The target is a DUF7768 domain-containing protein from Lachnospiraceae, possibly a single domain of it.

Target sequence: MLSGKKAYICSPLSAPEAREIHHNMYMARLYMGQMQLLYNCRAFAAHAYLPWMLDDSIPEERETALRIGLELMDLCSVLIICGRRVSSGMKGEIKEAFSRNMDVYWYDSEERPSELTAVQSWREEWDAL

Starting antibody Fv, with heavy (HC) and light (LC) chains each numbered sequentially: VH: QVQLLESGAVLARPGTSVKISCKASGFTSTNGIHHWVKQRPGQGLEWIGGNLQNPGLTMYDPKFQGRVTITADTSTSTVFMELSSLRSEDTAVYYCARPGEGLELYWGQGTLVTVSS VL: DIQMTQSPSSLSASVGDRVTITCKASQDIIRYLSWYQQKPEKAPKSLIYYAKYLEDGVPSRFSGSGSGTDYTLTISSLQPEDFATYYCLQEDVFSLTFGGGTKVEIK

Here is the predicted structure of the unmutated complex.
């Protein structure tokens, strides 16, 4: 159960086109709201906002964005994988969550719209990402 | 080809109810909020409410709370809006709208509801 | 609740004029703002998303700018097909807020 817990939203961000990146930022905001409304869970997605504040093409700003993500994850006990598939960009966050012994769930609103699926361990198909 | 197809025009009496539909086709995802928007003749656009199909979360503008019911049928990709206790100021075109993958809203053709005594 | 104040409510212009329309938000909306064009008896059409990005097929004479609370739509050289009503739209997490609209009329 997630009620009263802090959750890190792990969902896509990077994409070839700006339009796709902006869509991913929008979806991250929706996922945060869904976790609060469905599960009374305080959910956090820094990638919903950080691209407006920090420019990934500037190395120091990219390093700052990554550090903020890790610090936010340290405040959370749960990581929620959101979406139908894990992207290569999400891989590092999921690996970090397991190394921190966080509870990991999968939220696939397309196939299982009202369910969180517990993810007990790393999946081999993610190695190829 | 993404498309939102609304039900046809309605003539209604004051104090009755109307239920209009919006059928989505060509969208690759159910993610995103299906919105309903009101436009009185010669007036601006006004948000009524919306539905996020997972898990059927519905939101309403406070101005419409209590008179509007938004529902969805995911098996037919259709969203409905029912407006009750109709008044003359409810005469308007009602649009459904939802985001595609590029953040732009796709709009239905509009449903004219005429409330006359 | 976020409120959008769009100005002017109407304007008269000639073909070739530069037209500027503004929207002010009651609080920072971090560029989650779009611009729509609506012609009589038609549904609104998306022009600009995320404050400044043109939708596919939108002529380059349209541009958007702004951040924080102040946003601007500019038509650099008005064409006959641009006489319409323009709306800004703020998307919040689960809701929409429209500006009051700007009717652009032929002088």
């Amino acid at each position: 159960m997630l009620s009263g817990k802090k959750a890190y939203i792990c969902s896509p961000l990077s994409a070839p086109e700006a339009r796709e990146i902006h869509h991913n930022m929008y979806m991250a905001r929706l996922y945060m709201g869904q976790m609060q409304l469905l599960y009374n869970c305080r959910a956090f997605a820094a990638h919903a906002y950080l691209p407006w504040m920090l420019d990934d093409s500037i190395p120091e700003e990219r390093e700052t964005a990554l550090r903020i993500g890790l610090e936010l994850m340290d405040l959370c006990s749960v990581l929620i994988i959101c979406g139908r598939r894990v992207s290569s960009g999400m891989k590092g966050e999921i690996k970090e969550a397991f190394s921190r012994n966080m509870d990991v769930y999968w939220y696939d609103s397309e196939e299982r719209p009202s369910e969180l699926t517990a993810v007990q361990s790393w999946r081999e198909e993610w190695d190829a990402l | 080809q993404v498309q939102l197809l609304e039900s046809g025009a309605v003539l209604a009496r004051p104090g009755t109810s109307v239920k209009i539909s919006c059928k989505a086709s060509g969208f690759t995802s159910t993610n995103g909020i299906h919105h309903w928007v009101k436009q009185r003749p010669g007036q601006g656009l006004e948000w009524i409410g919306g539905n996020l199909q997972n898990p059927g979360l519905t939101m309403y503008d406070p101005k419409f709370q209590g008179r509007v019911t938004i529902t969805a049928d995911t098996s037919t990709s259709t969203v409905f809006m029912e407006l009750s206790s109709l008044r003359s100021e409810d005469t308007a075109v009602y649009y459904c709208a939802r985001p595609g993958e590029g953040l732009e809203l796709y709009w239905g053709q509009g449903t004219l509801v005429t409330v006359s005594s | 609740d976020i409120q959008m104040t769009q100005s002017p409510s109407s304007l008269s212009a000639s073909v070739g004029d530069r037209v500027t329309i503004t929207c002010k938000a009651s609080q920072d909306i971090i560029r989650y703002l779009s611009w729509y064009q609506q012609k009589p008896e038609k549904a609104p059409k998306s022009l600009i998303y995320y404050a400044k990005y043109l939708e596919d097929g939108v002529p380059s004479r349209f541009s958007g700018s702004g951040s924080g609370t102040d946003y601007t739509l500019t038509i650099s050289s008005l064409q006959p097909e641009d006489f319409a009503t323009y709306y800004c739209l703020q998307e919040d997490v689960f809701s929409l807020t429209f500006g009051g609209g700007t009717k652009v009329e032929i002088k």

The structures and binding effects described here are a model's predictions, presumably reasonable but not measured.

The first variant carried HC L57I, at a CDR-H2 leucine that lay against target L37. No net effect on binding was predicted, and the starting design remained the running best. Isoleucine kept the contact, suggesting that either branched hydrophobic side chain suited this spot.

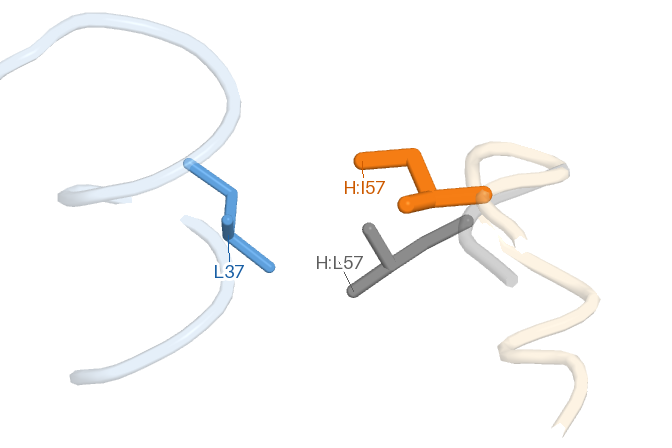
HC L57I beside target L37, with the old side chain gray, the new one orange and target residues blue. Each close-up shows one of several predicted models, with close polar atoms joined by dashes; the text follows the consensus of the predictions, so the two can differ.

Next came HC G102D+LC D56F, in CDR-H3 and CDR-L2, where both old residues only grazed target R19. This variant was predicted to bind as well as the running best and was not kept. The new aspartate lay against R19 and hydrogen-bonded to it through the backbone, while the phenylalanine found no steady partner. HC E104 lost its salt bridge to R19, so gains and losses may have cancelled.

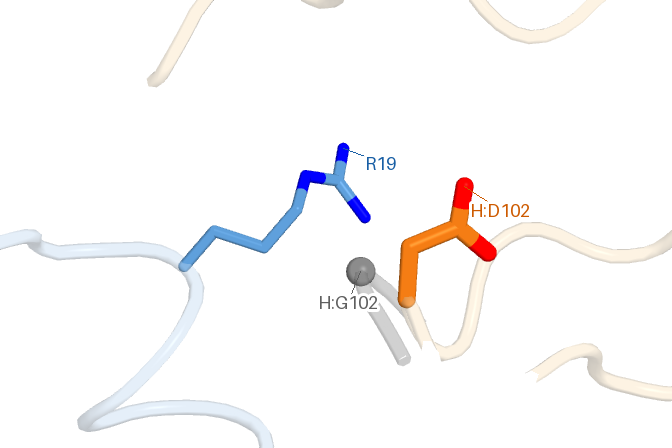
HC G102D with target R19.

HC T30N+LC D56L replaced a CDR-H1 threonine, whose backbone hydrogen-bonded to target E110, and the aspartate near target R19. The modelled grip stayed about the same, and the pair was set aside. Asparagine only brushed E110 and leucine only brushed R19, so neither original side chain seemed essential.

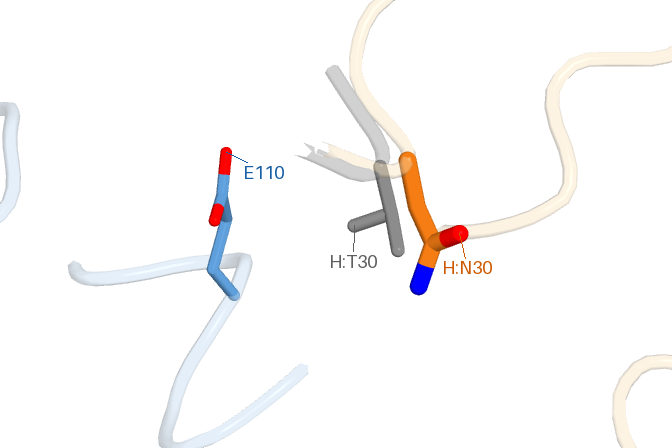
HC T30N with target E110.

HC L103M changed a CDR-H3 leucine resting on target H22 and Y26. Binding was predicted to improve, making this the running best. Methionine stayed against Y26, while new hydrogen bonds joined LC Y32 to target W52 and LC Y49 to target H22, and others were lost. The flexible, unbranched side chain may have let its neighbours settle more comfortably.

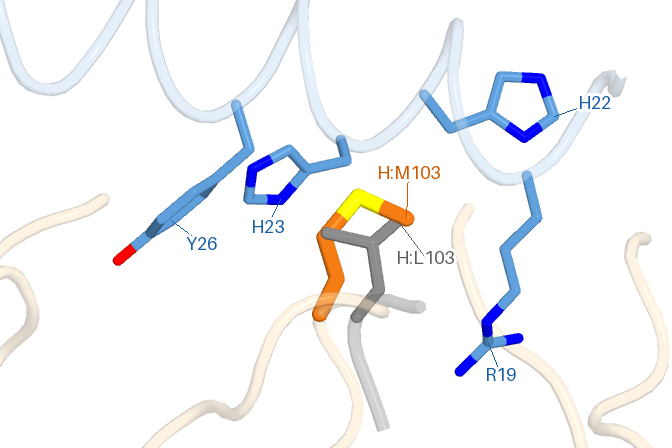
HC L103M among target R19, H22, H23 and Y26.

LC Y49F removed the hydroxyl from a framework tyrosine that touched and hydrogen-bonded to target H22. The variant was an equally effective binder in the model and was not adopted. Phenylalanine lay against target R19 and H22, and the backbone of HC G102 now hydrogen-bonded to H22. The ring apparently mattered more than the hydroxyl.

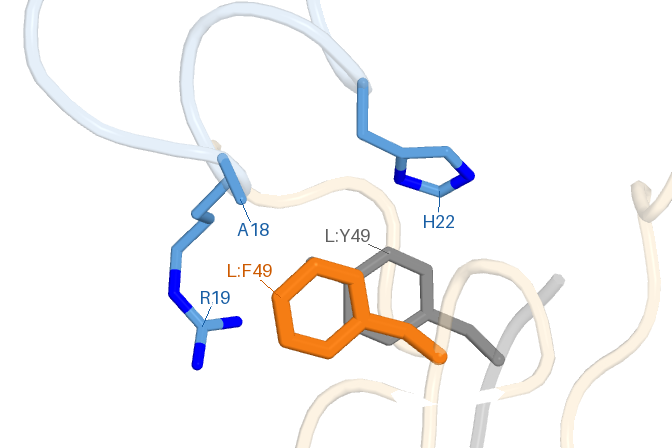
LC Y49F near target A18, R19 and H22.

HC G102E replaced a glycine whose backbone now hydrogen-bonded to target R19. With it, the binder was predicted to hold the target less well, and glycine stayed. Glutamate formed a salt bridge with R19, but LC Y49 lost its hydrogen bond to target H22 and LC E91 its salt bridge to target R29. Since aspartate had been tolerated here alongside another change, the longer side chain may have disturbed its surroundings.

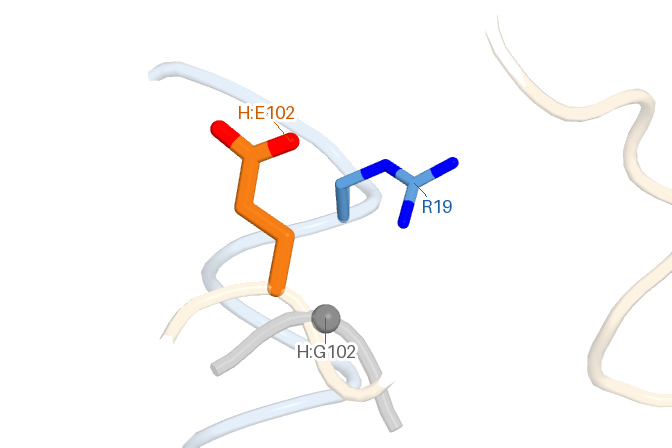
HC G102E with target R19.

LC I30K altered a CDR-L1 isoleucine in light contact with target W52. The expected result was impaired binding, and the change was dropped. The model could not place this variant reliably, so its contacts offered no explanation. A charge may have been unwelcome beside this aromatic patch.

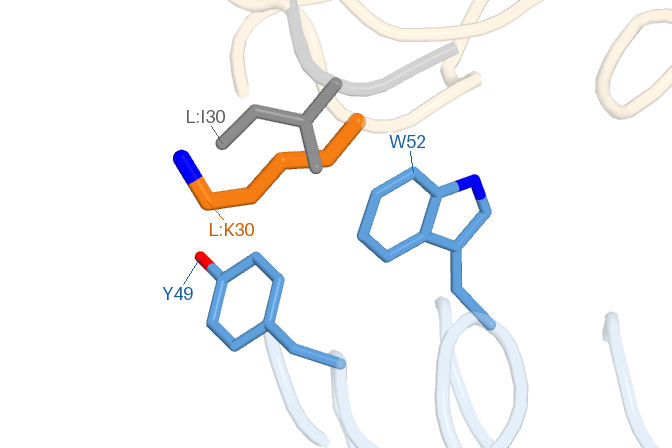
LC I30K near target Y49 and W52.

HC L52K changed a CDR-H2 leucine that sat against target L30. This variant was predicted to be a far weaker binder and was discarded. Its pose was also uncertain, although trading a leucine-to-leucine contact for a charge that prefers water would plausibly be costly.

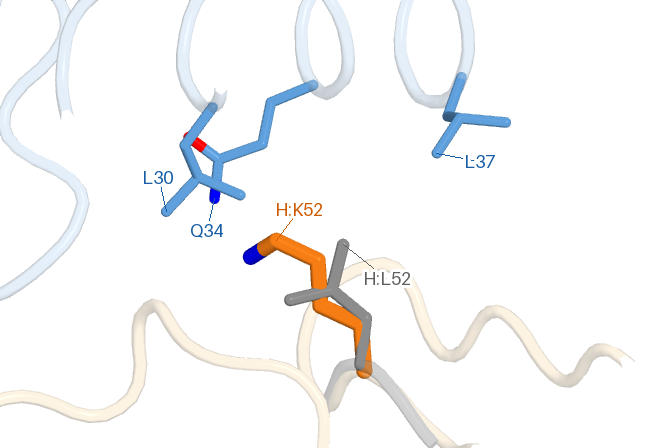
HC L52K laid onto the earlier design's pose, with target L30, Q34 and L37.

HC T30S+P55A replaced the threonine whose backbone bonded to target E110 and a CDR-H2 proline resting on target L38. The predicted grip improved, and this became the running best. Serine lightly touched target E110 and R112, while alanine skimmed target Q34, L38, Y107 and S114. HC N54 left target P113 and gained a backbone hydrogen bond to S114. Removing proline may have freed the loop, but neither change was tested alone.

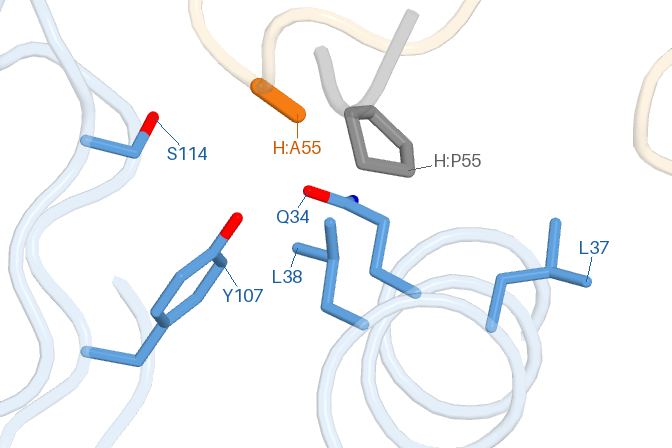
HC P55A among target Q34, L37, L38, Y107 and S114.

LC E91Y changed a CDR-L3 glutamate that by now only just reached target R29. Binding was predicted to suffer, and the tyrosine was not kept. It lay against target H22 and Y26 and hydrogen-bonded to H22, while HC N54 lost a hydrogen bond to the backbone of target S109. Added bulk, or the loss of negative charge near R29, may have outweighed the new contacts.

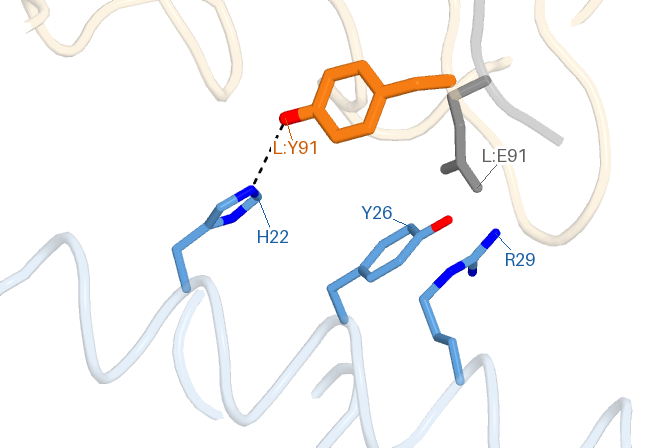
LC E91Y with target H22, Y26 and R29.

LC E91M+V93F replaced the same glutamate and a CDR-L3 valine lying on target R29 and L30. The model made this a much weaker binder than the running best, which stood. Methionine met target Y26 and phenylalanine met target R29 and G33, but LC F94 lost its contacts with G33 and L37. The new ring may have displaced its neighbour, though the missing acid could also have contributed.

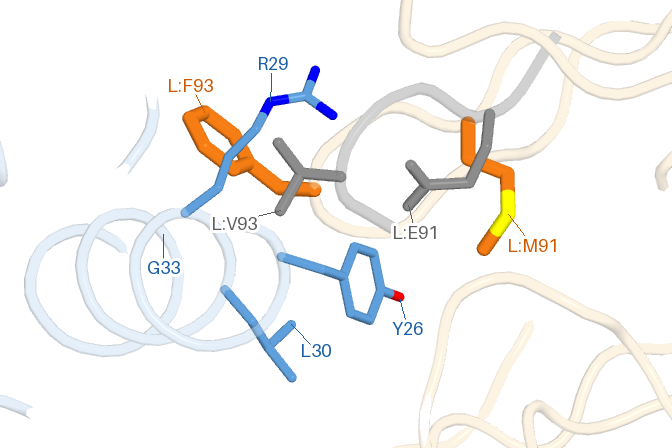
LC E91M+V93F with target Y26, R29, L30 and G33.

LC I30V+F94M changed an isoleucine then grazing target Y49 and the CDR-L3 phenylalanine spanning target L30, G33 and L37. The predicted grip worsened, and both changes were dropped. Valine rested on Y49, but methionine retained only L37. Reduced coverage of the helix was a likely cause, since a flat ring can lie over the hollow a glycine leaves, though the effects were not separated.

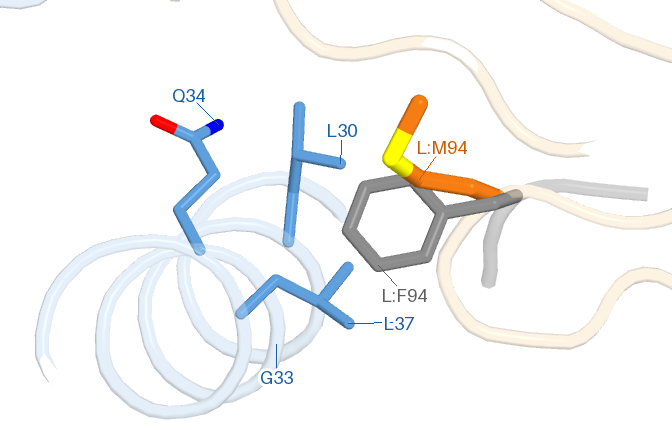
LC F94M with target L30, G33, Q34 and L37.

HC N54R+Y106F replaced a CDR-H2 asparagine, hydrogen-bonded to target S109, R112 and S114, and a CDR-H3 tyrosine at the edge of target R19. Binding was predicted to weaken, leaving the running best unchanged. Arginine lay on target Y107, formed a salt bridge with D108 and bonded to the backbone of P113, but gave up the asparagine's network. Phenylalanine had no steady contact, and HC E104 lost its salt bridge to R19. Either loss could have been responsible.

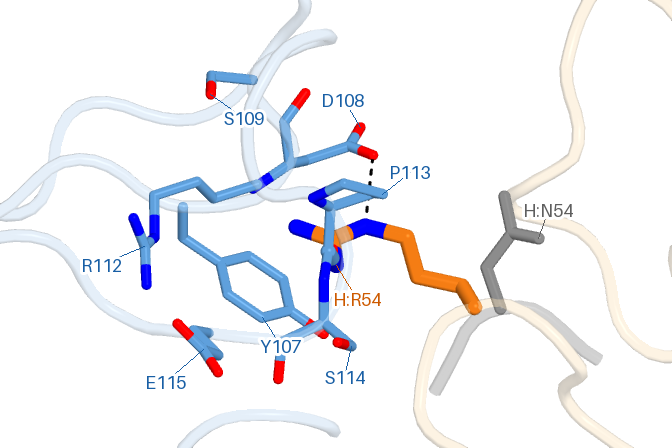
HC N54R with target Y107, D108, S109, R112, P113, S114 and E115.

LC E91D shortened the glutamate that was in marginal contact with target R29. This variant was predicted to be a far stronger binder and became the running best. The aspartate residue made a backbone hydrogen bond to R29, and HC S30 and N54 gained hydrogen bonds to target E110. Keeping the charge with less bulk may have seated the whole Fv better, consistent with the poorer showing of the tyrosine and methionine variants.

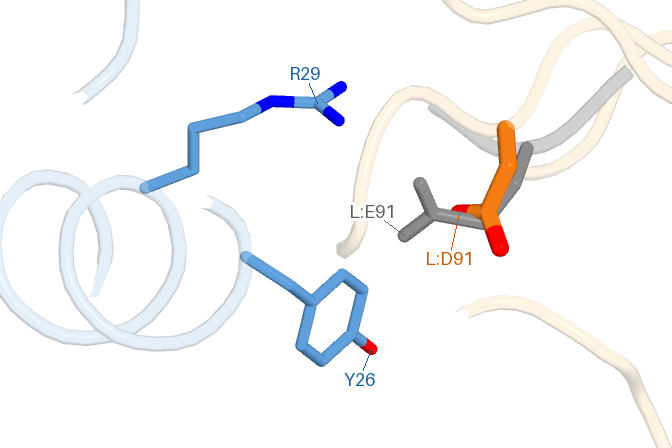
LC E91D with target Y26 and R29.

HC G32Y+L105Y changed residues in CDR-H1 and CDR-H3 that had no steady contact with the target. The modelled grip improved, and both were kept. HC Y32 lay against target H23 and M27 and hydrogen-bonded to H23, whereas HC Y105 only brushed target Y26. HC P99 also reached Y26 and HC E101 gained a salt bridge to target R84, although HC S30 lost its bonds to target E110. Filling unused space at HC 32 probably helped, but that change was never isolated.

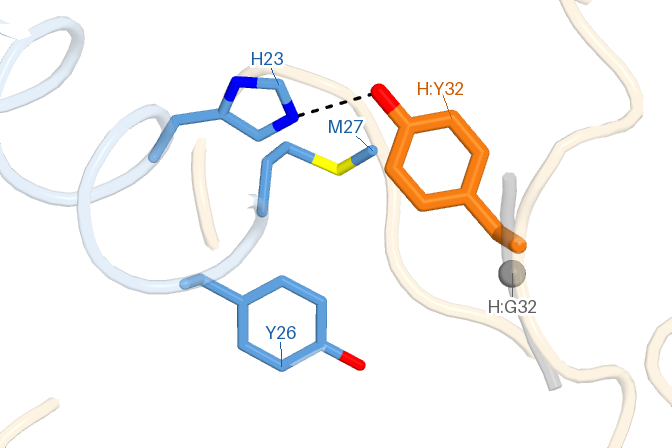
HC G32Y with target H23, Y26 and M27.

The best design overall carried HC T30S+G32Y+P55A+L103M+L105Y and LC E91D. It was predicted to bind far better than the start, with a confidently modelled interface.

Final sequence: VH: QVQLLESGAVLARPGTSVKISCKASGFTSSNYIHHWVKQRPGQGLEWIGGNLQNAGLTMYDPKFQGRVTITADTSTSTVFMELSSLRSEDTAVYYCARPGEGMEYYWGQGTLVTVSS VL: DIQMTQSPSSLSASVGDRVTITCKASQDIIRYLSWYQQKPEKAPKSLIYYAKYLEDGVPSRFSGSGSGTDYTLTISSLQPEDFATYYCLQDDVFSLTFGGGTKVEIK

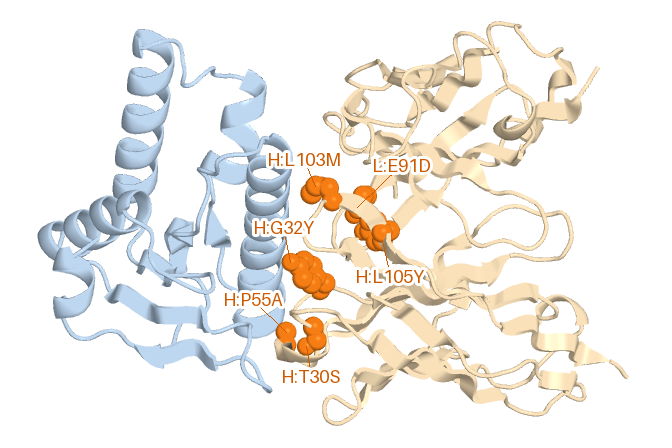
The final complex, with the target pale blue, the binder pale orange and side chains differing from the start as orange spheres.

For this target, the predictions favored hydrophobic and aromatic cover along the helical face from H22 to L38. Methionine at HC 103 and, as part of a pair, tyrosine at HC 32 suited the region around target H23, Y26 and M27. Leucine at HC 52, leucine or isoleucine at HC 57, and LC V93 and F94 covered the stretch from target L30 to L38. Light-chain aromatics met target H22 and W52, with a hydroxyl optional at LC 49.

At the polar sites, the predictions favored compact residues: aspartate at LC 91 beside target R29, and HC S30 and N54, with alanine at HC 55, along the target loop from S109 to S114. LC E55 and D56 paired with target R19, though D56 appeared replaceable. They disfavored lysine at HC 52 or LC 30, glutamate at HC 102, large uncharged residues at LC 91, and variants that disrupted the contacts of LC F94 or HC N54. A new salt bridge did not by itself improve predicted binding when established contacts were lost along with it.